# Editing a minibinder against a DUF1934 protein

The target was a DUF1934 domain-containing protein from Bacillota.

Target sequence: MCYNPIYKRTKILYNGEDRIIVEHCEIEIRTHTAGKVSLYRAKGLLETGGTGLCVTYPHEGETVVLRFEENVLVMERNSLSMRFERGEATKALIRAAGREGTLPLRTRYCALERSQDHHKITLKYELGDPAQKFILSIRIVPSSEER

Starting minibinder: NEKEKEDVVALILKVIEAIKKDDTQKAFAIFQRIKIVIKESENPIDLAEHFQKEFPKKFKEKVKAEPKSFTKHKVDPALDLQGQFANFYQELKQ

Folding the sequences together gives this model.
């Protein structure tokens, strides 16, 4: 709860965050793994409100939903589901070629940085056995379709 | 066994498509599933050798068919997975 000399601020802050604002965005995902860097860019929809954010974007025939709230990132898509929470051992769910399975997932870092003109999620995790380290930088820029 | 080989090739094609789409997490996740399928197969050594033959073959065929979709940065992940598989194969033979 943010401090506020007017105790009605909880209501004002809550009212200011009750509304879901949906806007177009540009998303850029930089992935560092196995000593290599890859880059993915897409256009998507950014929903903000309350204490978190949700980004929806296409990745080659799948809709990906990234939901961030209280230092937890959840990524959902038909082929892959992952929950990133630091200090928790979780499982990634994989669906491919008619098969379903899990892999161990361990999150080392998961944080959202908000600035005036963009949002940035930094994520460090280990996936599989033997584990492979991934470092992701997810940059989300609200945008106009005209641009 | 032929059915198992066909199943591995189907998964190989999914890995290659994920690499094409810069979907690194999906590519790696499916690759890990391939290793599990091989370990649980009737003849893990034979199926692993099939992977080693088919993965680079299918990757080269895809690059040839869509050269503009496969830039240099997409070749590096494929080579990395081949290297990881070579380690896995050596472990299977022990």
């Amino acid at each position: 709860m943010c401090y506020n000399p007017i105790y009605k601020r909880t209501k004002i802050l809550y009212n200011g965050e009750d509304r879901i604002i949906v806007e177009h965005c540009e998303i850029e995902i930089r992935t560092h793994t196995a000593g290599k860097v890859s880059l993915y860019r897409a256009k998507g929809l950014l929903e903000t409100g309350g204490t978190g954010l949700c980004v929806t974007y296409p990745h080659e025939g799948e809709t990906v939903v990234l939901r961030f709230e209280e230092n937890v990132l959840v990524m959902e898509r038909n082929s892959l589901s992952m929950r990133f929470e630091r200090g928790e051992a979780t499982k990634a769910l994989i669906r491919a070629a008619g098969r379903e399975g899990t892999l161990p997932l361990r999150t080392r870092y998961c944080a959202l940085e908000r600035s005036q003109d963009h949002h940035k999620i930094t994520l460090k995790y280990e996936l599989g056995d033997p584990a492979q380290k991934f470092i992701l930088s997810i940059r989300i820029v609200p945008s106009s379709e005209e641009r | 066994n032929e059915k198992e080989k066909e199943d591995v090739v189907a998964l190989i094609l999914k890995v290659i498509e994920a690499i094409k789409k810069d979907d690194t997490q999906k590519a790696f996740a499916i690759f890990q599933r391939i290793k599990i399928v091989i370990k649980e197969s009737e003849n893990p050594i034979d199926l692993a050798e099939h992977f080693q033959k088919e993965f680079p073959k299918k990757f080269k065929e895809k690059v040839k068919a869509e050269p503009k979709s496969f830039t240099k940065h997409k070749v590096d992940p494929a080579l990395d997975l081949q290297g990881q598989f070579a380690n896995f194969y050596q472990e299977l033979k022990q």

Every structure and binding effect described here was computed, not measured.

## The target's sheet and its edges

Round 1 made Ala18Ser + Thr24Phe + His73Asp, and predicted affinity rose sharply. On binder helix 1, Ser18 formed a hydrogen bond to target Glu60, which alanine's methyl group could not offer. At the start of helix 2, Thr24 had touched target Thr31 and hydrogen-bonded to Ser38, whereas the phenylalanine rested against Ser38. Binder position 73 had no lasting contact in either form. The new hydroxyl and the larger ring may both have helped, but neither was tested alone. This design became the incumbent, the best so far and the base for further edits.

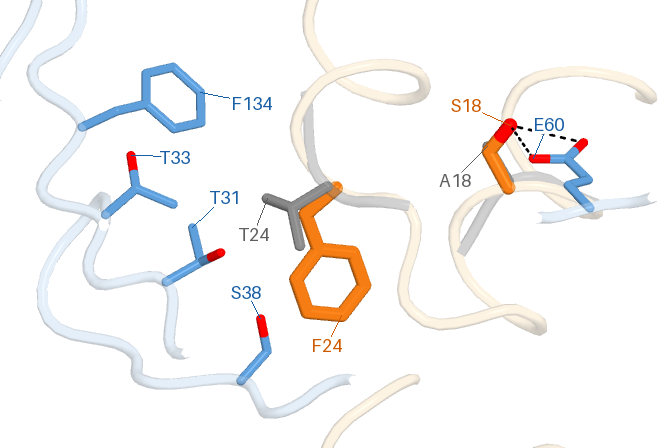
Thr24Phe and Ala18Ser near target Thr31, Ser38 and Glu60, with old side chains gray, new ones orange and target residues blue. Throughout, dashed lines are the polar contacts of just the one model drawn; the description keeps to bonds found in a majority of the models.

In round 2, Asp22Phe + Gln25Glu + Lys35Ser underperformed the incumbent by a wide margin in silico. Binder Gln25, on helix 2, had lain against target Tyr125 and Phe134 and hydrogen-bonded to the tyrosine; glutamate kept only Phe134. Binder positions 22 and 35 had merely grazed the target. A charge placed among aromatic rings was therefore the likeliest cost, though the edits were not separated.

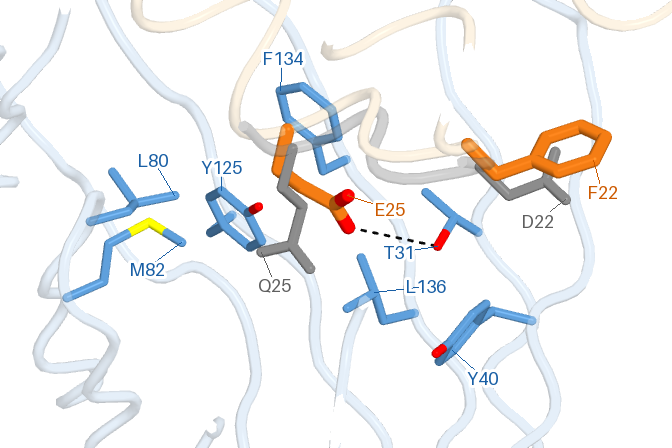
Gln25Glu and Asp22Phe, with target Tyr40, Met82, Tyr125 and Phe134.

Round 3 tried Gln25Phe + Phe28Thr + Asp76Trp, with a strongly negative predicted effect. Binder Phe25 reached target Met75, Met82, Phe84, Tyr125 and Leu136, but gave up glutamine's hydrogen bond. One helical turn along, Phe28 had covered target Leu127, Gln132 and Phe134, and the smaller threonine retained only Phe134. Binder Trp76 still touched target Lys36. Any benefit from filling one hydrophobic patch was apparently outweighed by the losses.

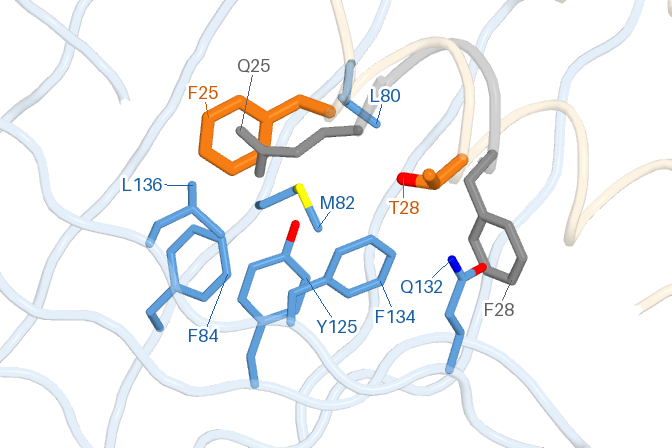
Gln25Phe and Phe28Thr among target Met82, Phe84, Tyr125, Gln132 and Phe134.

Asp76Ile stood alone in round 4, and predicted affinity fell. The aspartate, on binder helix 4, had rested against target Lys36, while isoleucine found no stable partner. A branched hydrocarbon probably suited this spot beside a positive charge less well than an acid did. The round 1 design remained the incumbent.

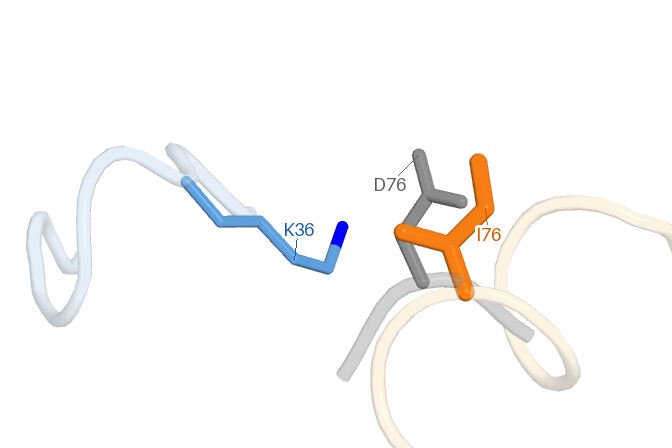
Asp76Ile shown with target Lys36.

## Binder helix 1 and the turn into helix 2

Round 5 introduced Lys21His + Phe24His, which outperformed the incumbent in silico. At the end of binder helix 1, His21 preserved lysine's backbone hydrogen bond with target His59 and its packing against Glu60. Binder His24 still lay on target Ser38 but could also hydrogen-bond to it, combining a ring with polar atoms. Farther along, binder Gln32 gained a hydrogen bond to the backbone of target Asp129. The improvement could not be assigned to either histidine, and both were carried forward.

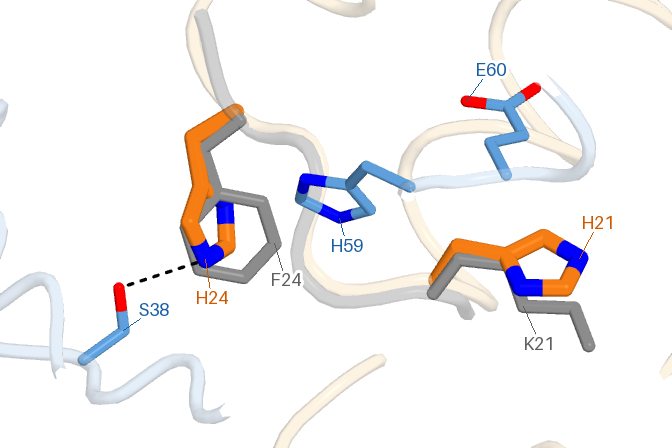
Lys21His and Phe24His beside target Ser38, His59 and Glu60.

With Lys14Met + Ser18Asn in round 6, predicted affinity dropped steeply. On binder helix 1, Met14 settled against target Ala96 and Ala97, where lysine had made only glancing contact. Asn18, however, lost serine's hydrogen bond to target Glu60. Nearby, binder His21 traded its backbone bond with target His59 for a hydrogen bond to Glu60. The longer amide may have fitted poorly where a short hydroxyl had reached, although methionine could also have contributed.

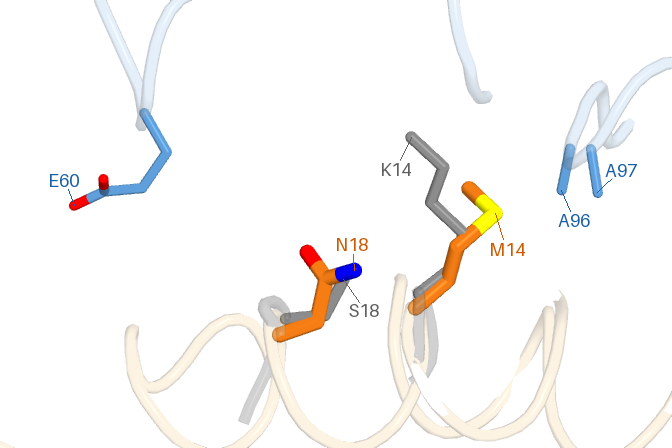
Lys14Met and Ser18Asn, with target Glu60, Ala96 and Ala97.

Round 7 reversed a charge with Asp7Lys, and the predicted effect was strongly negative. Early in binder helix 1, the aspartate had packed against target Arg99 and formed a salt bridge with it. Lysine instead brought a positive charge close to that arginine, and binder Arg33 now sat near it too. Because this was a single edit, replacing attraction with repulsion was a well-supported explanation.

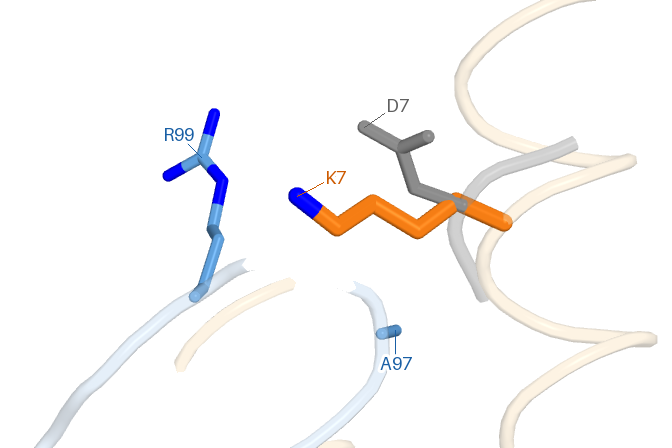
Asp7Lys near target Ala97 and Arg99.

His21Ile + Asp23Leu, in round 8, greatly underperformed in silico. In the incumbent, binder His21 had engaged target His59 and Glu60, while Asp23, in the binder's loop, had touched His59 and formed a salt bridge with target Arg77. The variant could not be placed reliably on the target, so its contacts were unknown. Putting hydrocarbon side chains against so charged a patch was a plausible cause.

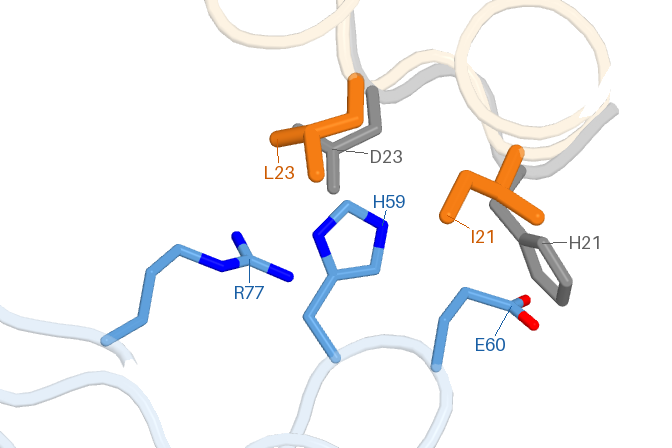
Asp23Leu and His21Ile, with target His59, Glu60 and Arg77.

## Binder helix 2 and the contacts flanking it

Round 9 made Arg33Leu, and predicted affinity rose. On binder helix 2, arginine had lain along target Ile94, Gly101 and Leu103 and hydrogen-bonded to the backbone of Thr102. Leucine kept Ile94 and leaned on target Arg99 and Glu100. Binder Ile30 also reached Ile94, and binder Lys35 bonded to the backbone of target Asp129, although hydrogen bonds to target Ser79 and Pro130 disappeared. A neutral, nonpolar side chain probably sat more comfortably between an isoleucine and an arginine. Leu33 joined the incumbent.

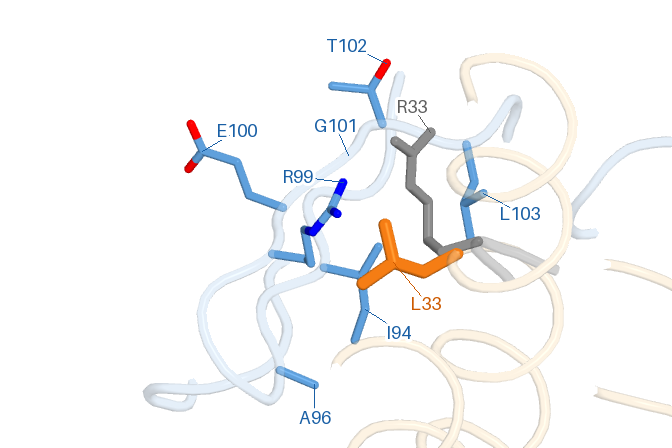
Arg33Leu alongside target Ile94, Arg99, Glu100, Gly101 and Leu103.

In round 10, His24Phe + Lys26Leu left predicted affinity about level. Binder Phe24 exchanged histidine's hydrogen bond for packing against target Thr33 and Ser38. Binder Lys26 had formed salt bridges with target Glu60 and Glu62, but had also sat near the positive Arg77; leucine touched target Leu80 instead. Lost attraction may have been balanced by relief from repulsion and new nonpolar contact. Neither edit was kept.

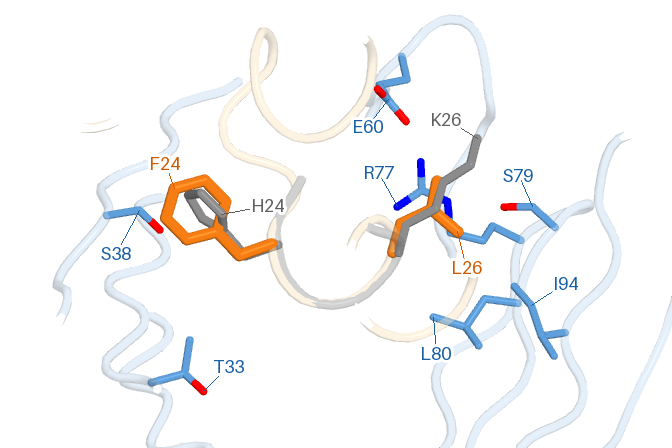
Lys26Leu and His24Phe, with target Thr33, Ser38, Glu60, Arg77 and Leu80.

Leu11Pro followed in round 11 and had a large negative predicted effect. Binder Leu11 had covered target Ala96 and Ala97, whereas proline only brushed Ala97. Binder Asp7 also lost its salt bridge to target Arg99, and binder Ser18 its hydrogen bond to target Glu60. Proline lacks the backbone NH that a helix uses for hydrogen bonding, so these losses on either side suggested a disturbance along helix 1.

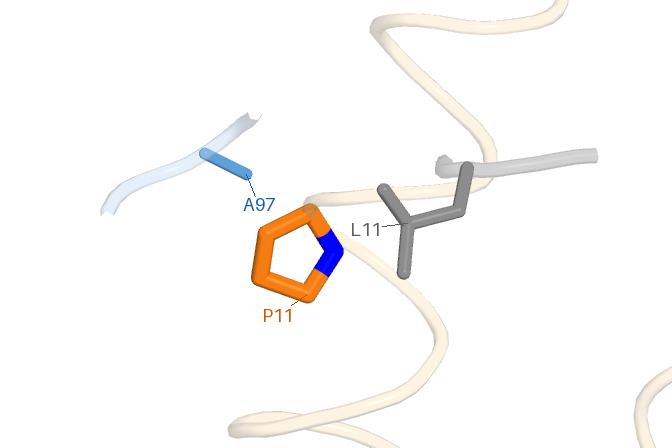
Leu11Pro near target Ala97, with the old binder laid onto the new pose.

Round 12 paired Asp7Gln + His24Tyr and roughly matched the incumbent in silico. Binder Gln7 replaced the salt bridge to target Arg99 with a hydrogen bond, while binder Tyr24 lay against target Ser38 without histidine's hydrogen bond. Set beside round 7, this suggested that position 7 could accept a neutral polar partner for the arginine much more readily than a positive one. The incumbent stayed.

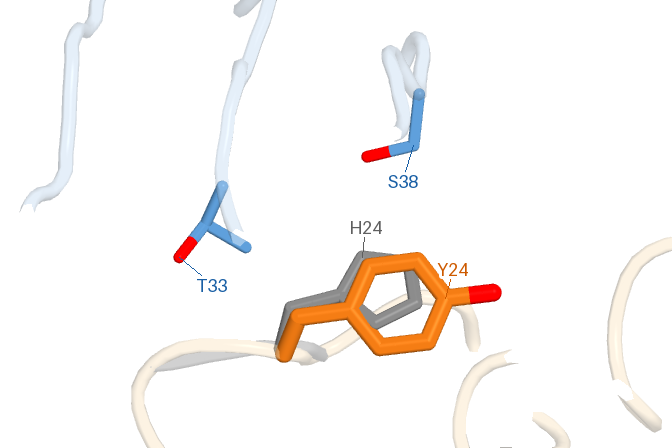
His24Tyr beside target Thr33 and Ser38.

The predicted effect of Lys26Leu + Asp76Glu in round 13 was essentially neutral. Binder Leu26 gave up lysine's salt bridges and only skimmed the surrounding surface. Glu76 lost the packing and salt bridge that aspartate had made with target Lys36, and binder His21 lost its backbone bond to target His59. The contacts did not explain why so much could go at so little cost. They also cautioned against blaming round 4 solely on losing Lys36. These edits were not carried forward.

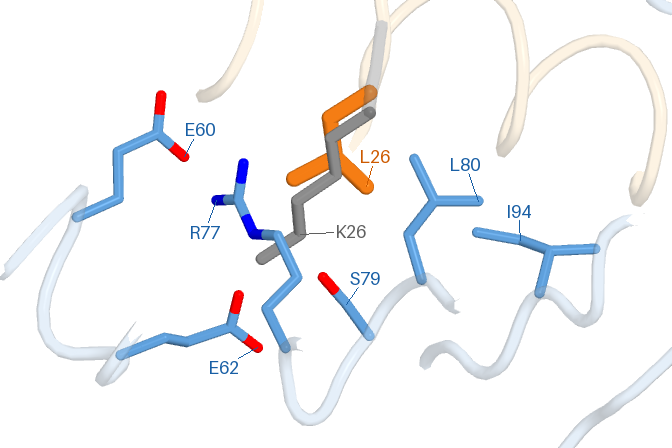
Lys26Leu amid target Glu60, Glu62, Arg77, Ser79 and Leu80.

## Around the target's Ile94 to Leu103 segment

Round 14 combined Ala29Gly + Ile36Val + Asp76Asn, which underperformed in silico. On binder helix 2, Ala29 had pressed against target Ile94, which glycine scarcely reached, and Val36 lost isoleucine's faint contact with target Thr102 and Leu103. Binder Ile30 also slipped off Ile94. Asn76 stayed against target Lys36 but could not form a salt bridge. Thinner packing, a more flexible helix and the missing charge could each have contributed.

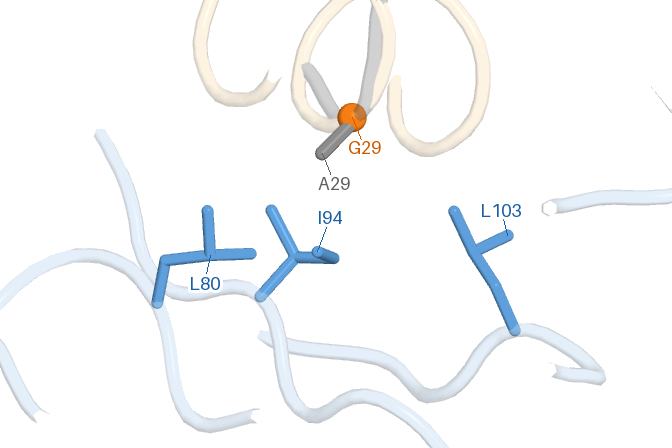
Ala29Gly facing target Leu80, Ile94 and Leu103.

After Asp7Phe + Ala10Val + Ile30Tyr in round 15, predicted affinity fell sharply. Binder Phe7 touched target Arg99 with neither a salt bridge nor a hydrogen bond. Val10 still only grazed target Ala97, and Tyr30 kept isoleucine's partners, target Ile94 and Ala96. Yet binder Leu11 lost target Ala96 and Ala97, and binder Leu33 lost Arg99. The added bulk may have pushed these unedited neighbours away from the surface.

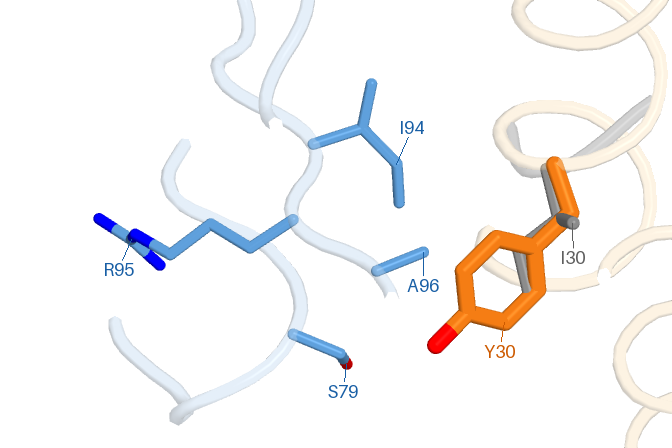
Ile30Tyr with target Ser79, Ile94, Arg95 and Ala96.

Val37Pro, the edit in round 16, heavily underperformed the incumbent in silico. The valine on binder helix 2 had leaned against target Arg99, and proline held no lasting contact. Binder Asp7 lost its packing against the same arginine, while the distant His24 lost its hydrogen bond to target Ser38. New contacts appeared elsewhere, but the spread of changes was consistent with a distorted helix altering the fit.

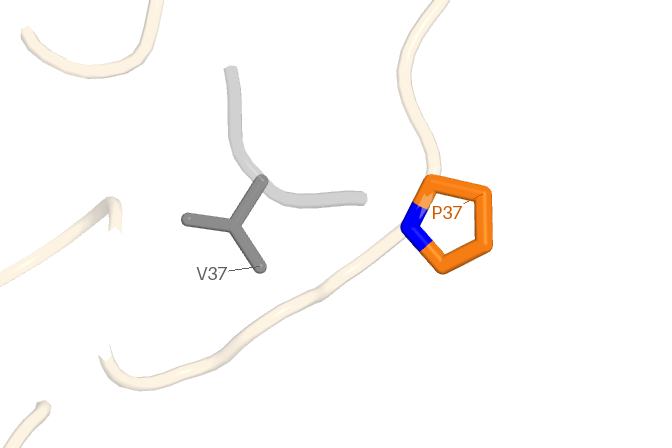
Val37Pro, with the old binder laid onto the new pose and no target residue close enough to draw.

Round 17 brought Ala10Val + Leu11Tyr + Ala29Val, and the predicted effect was strongly negative. In the incumbent, binder Ala10 had brushed target Ala97, Leu11 had covered Ala96 and Ala97, and Ala29 had met target Ile94. No dependable bound arrangement emerged for the variant. Every edit enlarged a side chain, so crowding was a reasonable guess, but there were no new contacts to check it against.

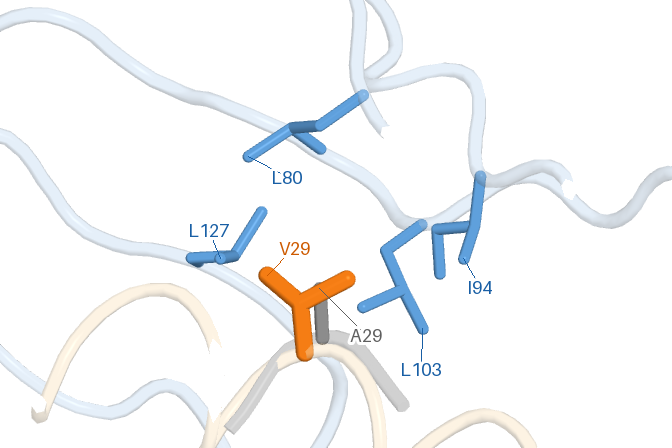
Ala29Val with target Leu80, Ile94, Leu103 and Leu127.

In round 18, Leu11Asp + Gln32Met lowered predicted affinity by a large margin. Binder Asp11 left target Ala96 and Ala97 for a salt bridge with Arg99, while binder Asp7 lost its own bridge to that residue. On helix 2, Met32 kept target Leu103 but lost glutamine's contact with Gly128 and its hydrogen bond to the Asp129 backbone. The binder shifted, and its Ser18 let go of target Glu60. The new salt bridge thus seemed to replace an existing one at the expense of the wider fit.

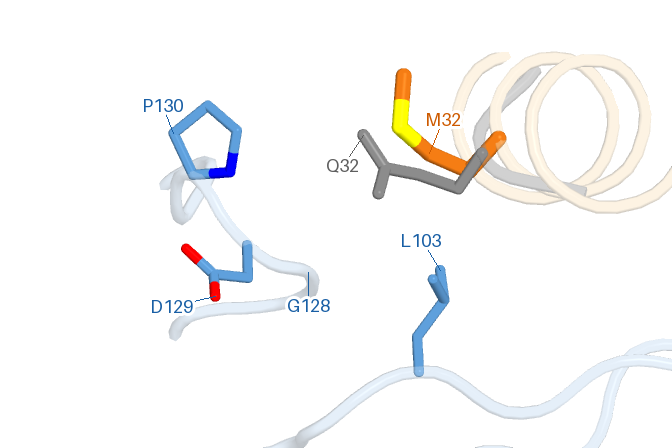
Gln32Met beside target Leu103, Gly128, Asp129 and Pro130.

## The interface as a whole

The best design overall was the incumbent from round 9, carrying Ala18Ser + Lys21His + Thr24His + Arg33Leu + His73Asp. It far outperformed the starting minibinder in silico, and its interface was modelled with confidence.

Final sequence: NEKEKEDVVALILKVIESIKHDDHQKAFAIFQLIKIVIKESENPIDLAEHFQKEFPKKFKEKVKAEPKSFTKDKVDPALDLQGQFANFYQELKQ

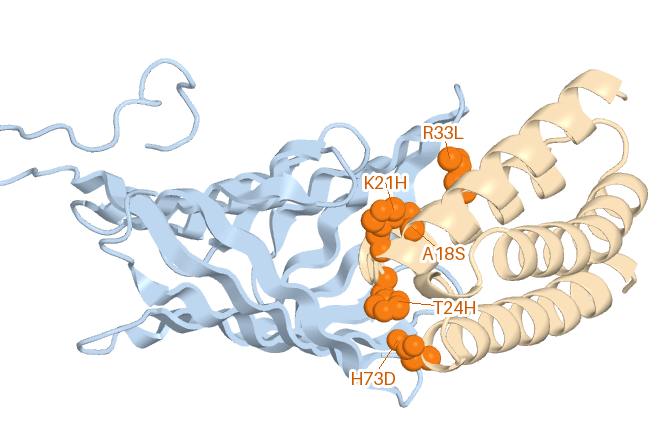
The whole final complex, with the target pale blue, the binder pale orange and side chains that differ from the start as orange spheres.

The predictions favored a binder whose helix 2 laid both nonpolar and hydrogen-bonding side chains across the target's strands. Binder Gln25 bonded to target Tyr125, Phe28 covered target Leu127 and Phe134, and Gln32 reached the target backbone at Asp129. A small Ala29, together with Ile30 and Leu33, met target Ile94. Among these binder positions, only the preference for leucine over arginine at 33 was isolated by a single edit.

Along helix 1 and the following loop, the favored pattern was an acid or neutral amide at 7 for target Arg99, leucine at 11 for target Ala96 and Ala97, serine at 18 and histidine at 21 near target Glu60, and aspartate at 23 for target Arg77. Binder position 24 appeared to accept histidine, phenylalanine or tyrosine, and 26 either lysine or leucine. Designs with an acid at 76 fared best.

The predictions argued most directly against a positive charge at binder position 7, proline at 11 or 37, and isoleucine at 76. Less directly, because the edits came in groups, they argued against acids at 11 or 25, shrinking Phe28 or Ala29, making 21 and 23 hydrophobic, and adding bulk opposite target Ile94 to Ala97.